# Recognizing a mixed helix and sheet surface on a mycobacterial FHA protein

A surface built from helices, strands and loops poses several chemical problems at once. Its nonpolar side chains need partners of matching shape, while any charged group or backbone amide that a binder covers must be compensated for the water it loses. The site considered here, on an FHA domain-containing protein from Mycobacterium tuberculosis, presents this mixture to an 89-residue minibinder.

Target sequence: HPYHEALWRQLIAAYYVSERQSDALDAYRRLKTRLAEDLGVDPGPKVRTLYEQVLRQQALDTRVVVQAAAGDIIRALEHSPGMTDRSPRAAIRDAAGHRSPLGRLPLRIGRSKSNDMVLPDGKVSPYHAVIVNTGESFMITDLRSVNGVYVRGRRIATTATLNDGDHIRIGDHELTFEVIPHESGR

Starting binder sequence: GPEEWVPLVYIQIDVDKETLKKFARRVNAETFQKFVDELSKEIGKPLDIYLFLNANLYVQFIVLGDELSKEEIERIRDAIKKFIEEVAQ

Predicted structure:
């Protein structure tokens, strides 16, 4: 087969240099599955090394987000004498206007029916993204999806903090993060 | 209701304020990635683990892996607890 690992390595590298890290990782996983099914083997060392490089770069790219979030958490702990959930009341609104409220537990988003928000779209990965409450804000995290997560029109590397009115695109689904104002001033 | 096991696993570890502060100051992507790599080798399966700090005195982890058993999940939970303790020491 003329386009085995060499062609897959070229595809993975092309995704990587195009800043499509999630696509590169998914391409590797597809190769691994095909090799196991067709030949009963694991991917060779050259393509494994490339995969590990993409993973390392993705981990390094999330380091700034972790450090910034850590700084916010430390400041919150120093300025609050007791524990306080300071995250705003928020929801994710879909194109039909339905709102899914956000709470203390992660909101799982994906094509699989095991998610909290199920997006039945072939362009959506089974476990595509998660929205996490940090006690100060909400963050959306791309779970190495095939087609990525777009926030404010840009494909996020891994994680982004959500602000009121932020547009989120997952596959063909357009979502909006909304802070819910207090009713009657409460 | 939830299935007996789930491909996406949520783990929450409650911590006291001082542990969270020390962990938040010391943890970084490189150290965490090394931990995940070593844990993946121990479990014998590739793992993707996402870490989130929470000001309500817990650390959250989202774990993705090939079909994890209840025993494997508990081993991952125990390893995560140890990692937090070691970093915050």

Every structure and binding outcome described here is computed rather than measured. Each design makes one or more substitutions in the incumbent, the best binder so far, and is compared with it.

## The binder's sheet

The first design, V6L, is predicted to be neutral. Binder Val6, in the first strand, has no steady contact with the target, and the longer leucine only grazes target Tyr127. The added carbon seems to bury too little surface to matter, and the starting binder remains the incumbent.

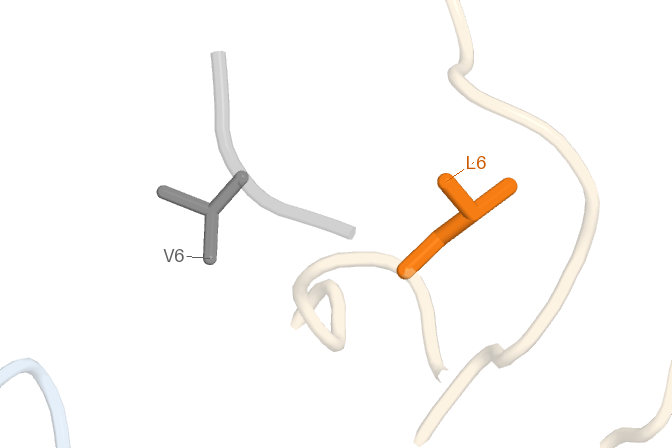
V6L, with the old binder laid onto the new pose, the old side chain gray and the new one orange; target residues, blue in close-ups, are too distant to be drawn here. Dashes in these pictures mark polar contacts in a single prediction; some don't hold up in repeat predictions, and the text doesn't count them.

L8Y+F52Q is predicted to be strongly deleterious. In the incumbent, Leu8 of the first strand lies against target Arg108 and Tyr127, while Phe52 of the second covers target Val132 and Thr141. The altered binder cannot be placed on the target with confidence, so there are no new contacts to interpret. Tyrosine may crowd the first site, and glutamine may put a polar amide where a ring fits better, but their effects cannot be separated.

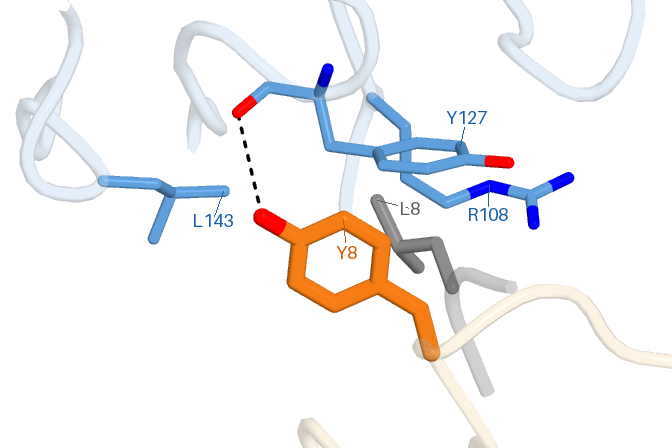
L8Y, with target Arg108, Tyr127 and Leu143.

For Y10F+L53A, the prediction is also strongly deleterious. Binder Tyr10, in the first strand, normally rests on target Leu105 and Pro106, and binder Leu53, in the second, meets Ala70 and Ile73 on a target helix. No reliable arrangement emerges after the change. Removing most of a leucine would seem costlier than removing a hydroxyl, although neither substitution is tested alone.

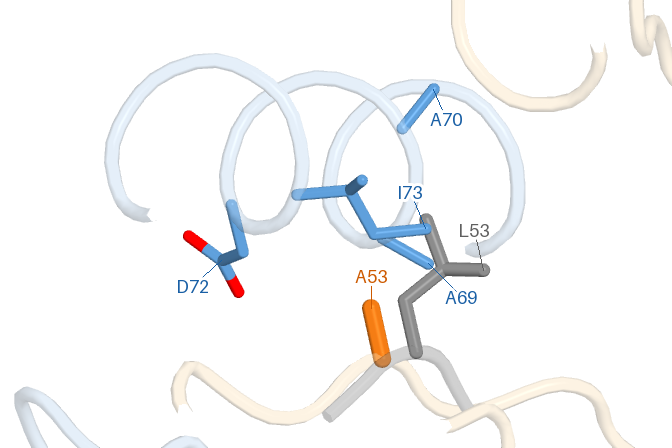
L53A, with target Ala69, Ala70, Asp72 and Ile73.

L64Y, in the third strand, is predicted to be deleterious. Leucine here touches target Leu143, whereas tyrosine meets target Tyr127. Elsewhere, binder Pro46 gains contact with target Tyr51 and binder Tyr50 hydrogen bonds to target Gln58, but binder Asp48 loses its salt bridge to target Arg144 and binder Phe52 leaves target Thr141. The larger ring appears to shift the interface at a net cost, and the starting binder is retained.

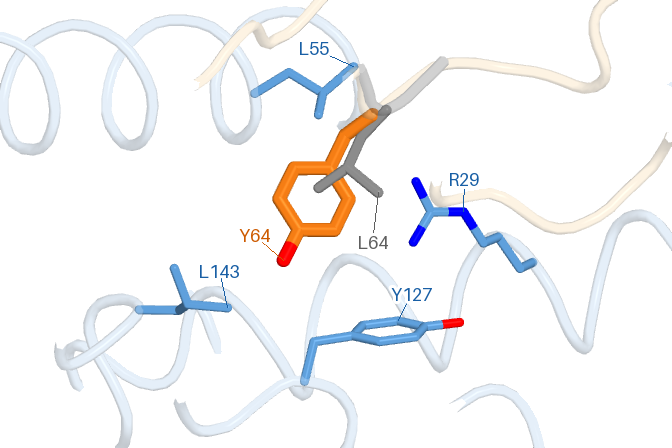
L64Y, with the old binder laid onto the new pose, and target Arg29, Leu55, Tyr127 and Leu143.

## The binder's helices

K21L is predicted to be beneficial and becomes the incumbent. Lys21, on the binder's first helix, contacts only target Leu77, while leucine reaches both Ile74 and Leu77, about a turn apart on the target helix. A branched hydrocarbon plausibly suits this nonpolar patch better than a flexible chain whose charged tip needs water. Binder Gln60 also gains a hydrogen bond to the backbone of target Asn133.

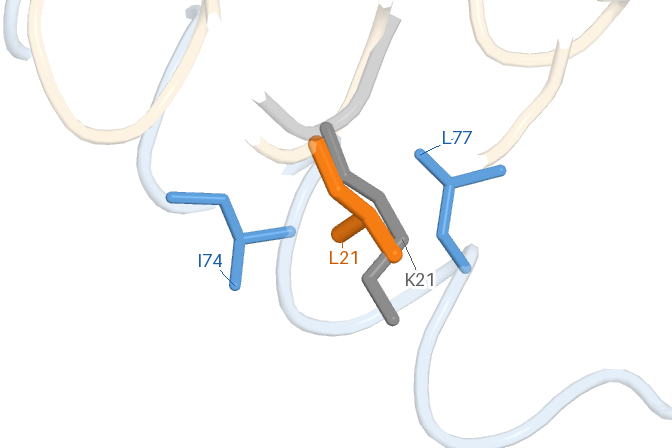
K21L, with target Ile74 and Leu77.

One turn farther along, R25L is predicted to be deleterious. Binder Arg25 lies against target Ile74 and forms a salt bridge with target Glu78. Leucine maintains neither interaction, and binder Ala55 also loses contact with target Gly135. Position 25 faces the place where the nonpolar patch gives way to charge, which probably explains why a short, uncharged side chain serves it poorly.

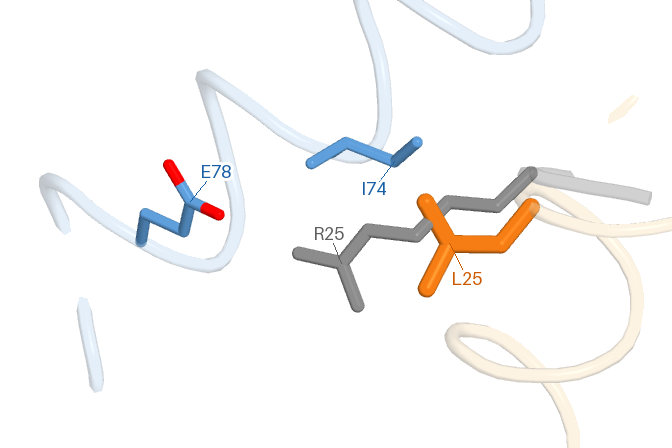
R25L, with target Ile74 and Glu78.

In the second helix, F32H is predicted to be deleterious as well. Binder Phe32 has no steady target partner in the incumbent, and histidine merely brushes target Thr62, while a contact between binder Leu57 and target Met83 disappears. These small changes do not clearly explain the result. The more polar ring may disturb the binder's own packing.

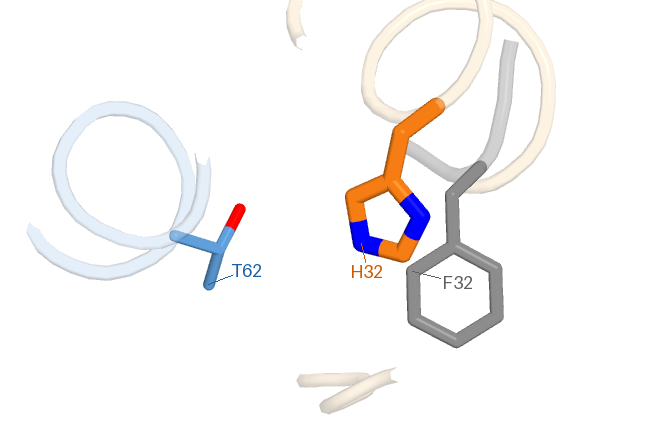
F32H, with target Thr62.

## The second strand and its neighbours

The design L8K+L53Y is predicted to be strongly deleterious. It replaces the binder leucines that meet target Arg108 (Leu8) and target Ala70 and Ile73 (Leu53), and it yields no trustworthy model of the complex. Lysine could be repelled by the arginine, and tyrosine could be too bulky against the helix. Both positions have now fared badly with different replacements, though always alongside another substitution.

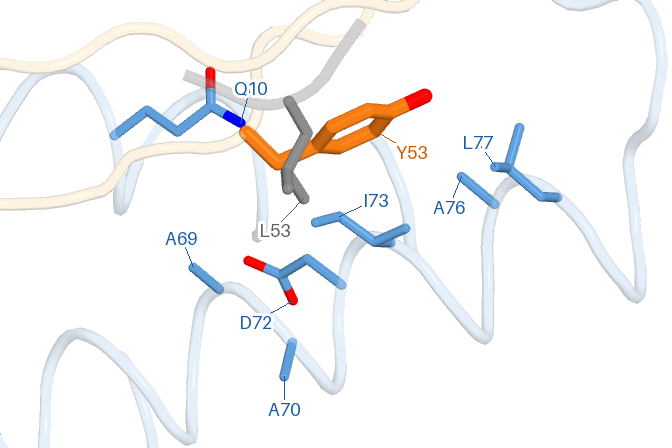
L53Y, with target residues including Ala69, Ala70, Ile73 and Leu77.

Y50W+N56T likewise is predicted to be strongly deleterious. Binder Tyr50, in the second strand, contacts target Thr62, Thr141 and Leu143; tryptophan gives up Thr62 and adds target Arg144 and Thr158. In the adjoining loop, binder Asn56 lies against target Met83 and Asp85 and hydrogen bonds to the Asp85 backbone, whereas threonine only skims target Asp85 and Gly135. Binder Leu53 also parts from target Ile73. The wider reach of tryptophan apparently cannot offset these losses, but either substitution could be responsible.

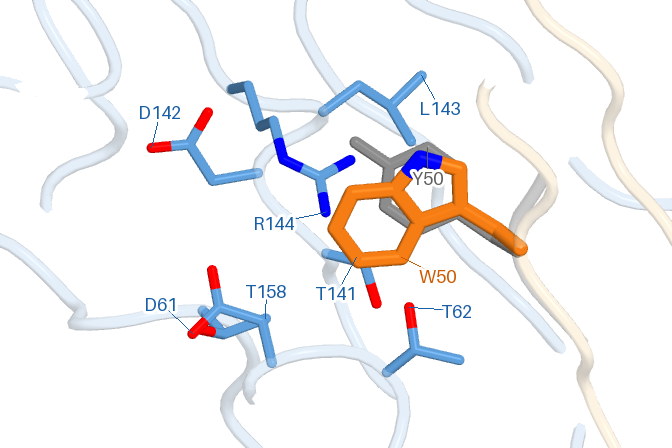
Y50W, with target residues including Thr62, Thr141, Leu143, Arg144 and Thr158.

## The target's helix and flanking loops

R25P is predicted to be deleterious. Proline keeps the contact that binder Arg25 makes with target Ile74, but cannot pair with target Glu78. Binder Tyr50 also loses target Thr62, and binder Ala55 loses target Gly135. Proline lacks an amide hydrogen and may distort the helix, yet the missing salt bridge, a loss shared with leucine, is the simplest common explanation.

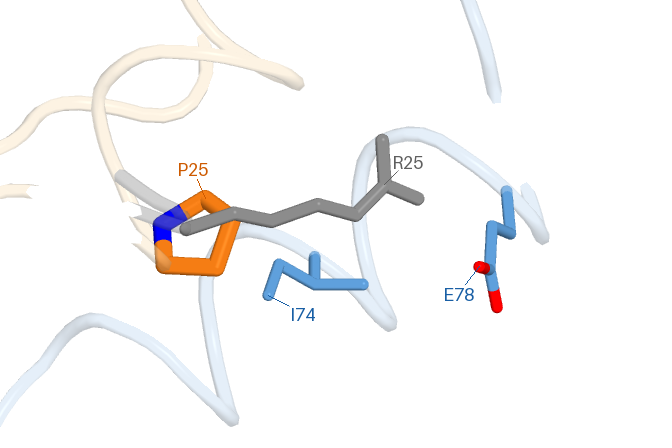
R25P, with target Ile74 and Glu78.

Together, P7Q+A55V are predicted to be beneficial, and both join K21L in the incumbent. Binder Ala55, in the loop after the second strand, touches target Gly135 and Glu136 and shares a backbone-to-backbone hydrogen bond with target Thr134. Valine preserves all of this and extends to the nonpolar target residues Ile73 and Met83.

In the first strand, binder Pro7 rests on target Tyr127, which glutamine hardly reaches. However, the backbone of binder Val6 now hydrogen bonds to that tyrosine, and binder Glu4 gains a salt bridge with target Arg111 and contact with target Pro126. The bond from binder Gln60 to target Asn133 is lost. Better nonpolar burial and a less constrained strand may both contribute.

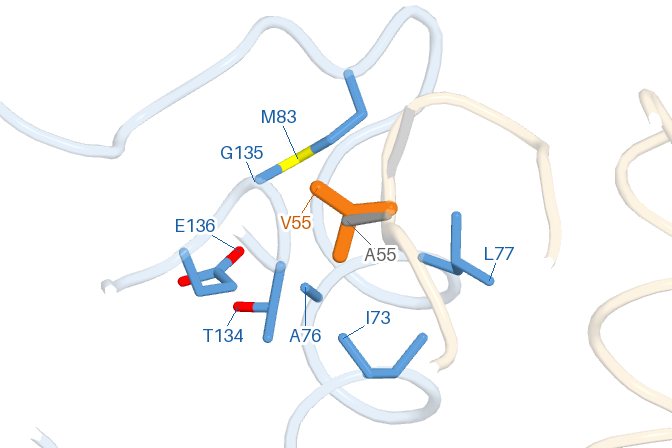
A55V, with target residues including Ile73, Met83, Thr134, Gly135 and Glu136.

The prediction for R25K is neutral, so arginine stays. Like binder Arg25, lysine lies along target Ile74 and forms a salt bridge with target Glu78. Set beside leucine and proline, it suggests that this position needs a long side chain with a positive tip, which either basic residue can supply.

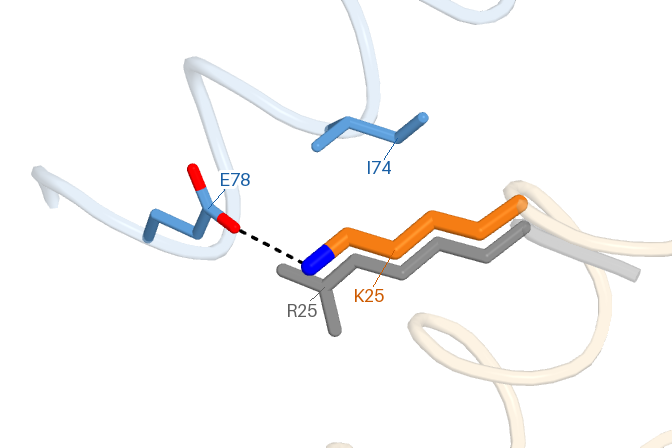
R25K, with target Ile74 and Glu78.

E4R+N54E is predicted to be strongly deleterious. In the binder's N-terminal loop, Glu4 pairs with target Arg111 and touches target Pro126, while arginine finds no steady partner. In the second strand, glutamate keeps the contact of binder Asn54 with target Thr134 but loses its hydrogen bond to the backbone of target Asn133. Binder Glu3 takes over the salt bridge and binder Pro2 reaches target Arg144 and Ser145, while binder Ala29 leaves target Arg63. Charge repulsion at position 4 and a carboxylate unable to donate a hydrogen bond at position 54 are both plausible causes.

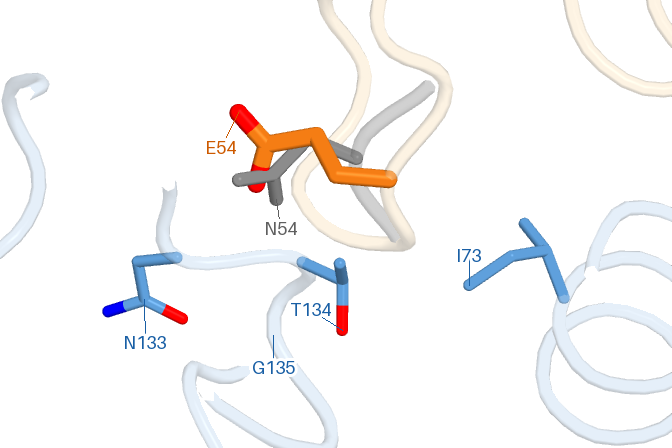
N54E, with target Ile73, Asn133, Thr134 and Gly135.

On the first helix, K17R is predicted to be neutral and is not carried forward. Binder Lys17 leans on target Leu77 and hydrogen bonds to its backbone. Arginine retains the bond without the packing, and binder Phe52 gains contact with target Val65. Either side chain seems adequate as a donor here.

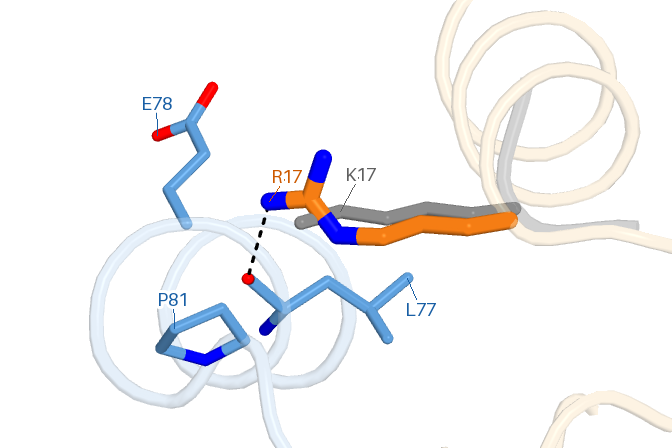
K17R, with target Leu77, Glu78 and Pro81.

L21K+V55A is predicted to be deleterious. Restoring lysine at binder position 21 keeps target Leu77 but gives up target Ile74. Alanine at position 55 retains only the backbone hydrogen bond to target Thr134, losing valine's contacts with target Ile73, Met83, Gly135 and Glu136. Binder Ala29 and Leu53 also separate from target Arg63 and Ile73, respectively. Because binder Gln7 is still present, P7Q alone does not reproduce the incumbent's advantage, which supports a role for the two nonpolar side chains taken together.

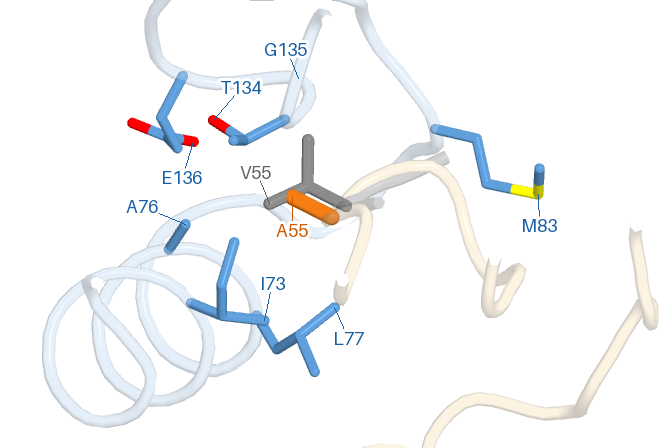
V55A, with target residues including Ile73, Met83, Thr134, Gly135 and Glu136.

## The interface as a whole

The best design overall is P7Q+K21L+A55V. Relative to the start, this combination is predicted to be strongly beneficial, and its interface is modelled with confidence.

Final binder sequence: GPEEWVQLVYIQIDVDKETLLKFARRVNAETFQKFVDELSKEIGKPLDIYLFLNVNLYVQFIVLGDELSKEEIERIRDAIKKFIEEVAQ

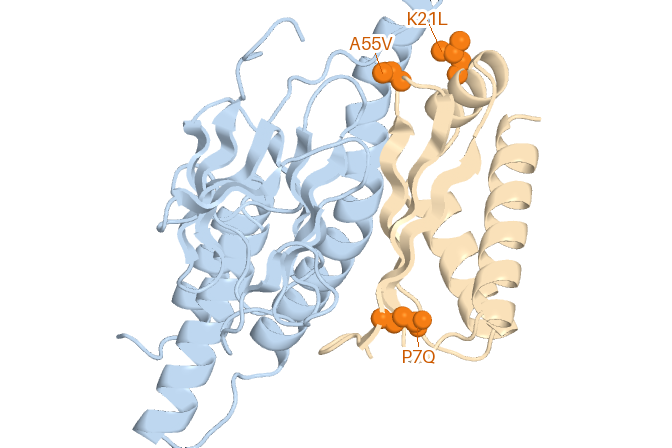
The final complex, with the target pale blue, the binder pale orange and the side chains that differ from the start as orange spheres.

The predictions favor a binder that covers the target's nonpolar helical face, from Ala70 through Ile73 and Ile74 to Leu77, with aliphatic side chains. Binder Leu20, Leu21, Ala24, Leu53 and Val55 provide them, with the clearest evidence for Leu21. The sheet extends this coverage: binder Leu8 meets target Arg108 and Tyr127, binder Leu64 meets target Leu143, and the binder's aromatic Tyr10, Tyr50 and Phe52 lie over target residues including Pro106, Thr141 and Val132.

Around these contacts, the models favor matched polar groups. Binder position 25 suits arginine or lysine opposite target Glu78, and position 17 accepts either as a donor to the target backbone. Binder Glu4 and Asp48 complement target arginines, and Asn54 bonds to the backbone of target Asn133, although their individual contributions are untested.

The predictions disfavor removing the charge at binder position 25, placing tyrosine at 64 or placing histidine at 32. Paired substitutions also counsel caution in changing the size or polarity of binder residues 8, 50, 52 and 53. What they favor is modest nonpolar bulk where the target offers nonpolar surface, with the neighbouring salt bridges preserved.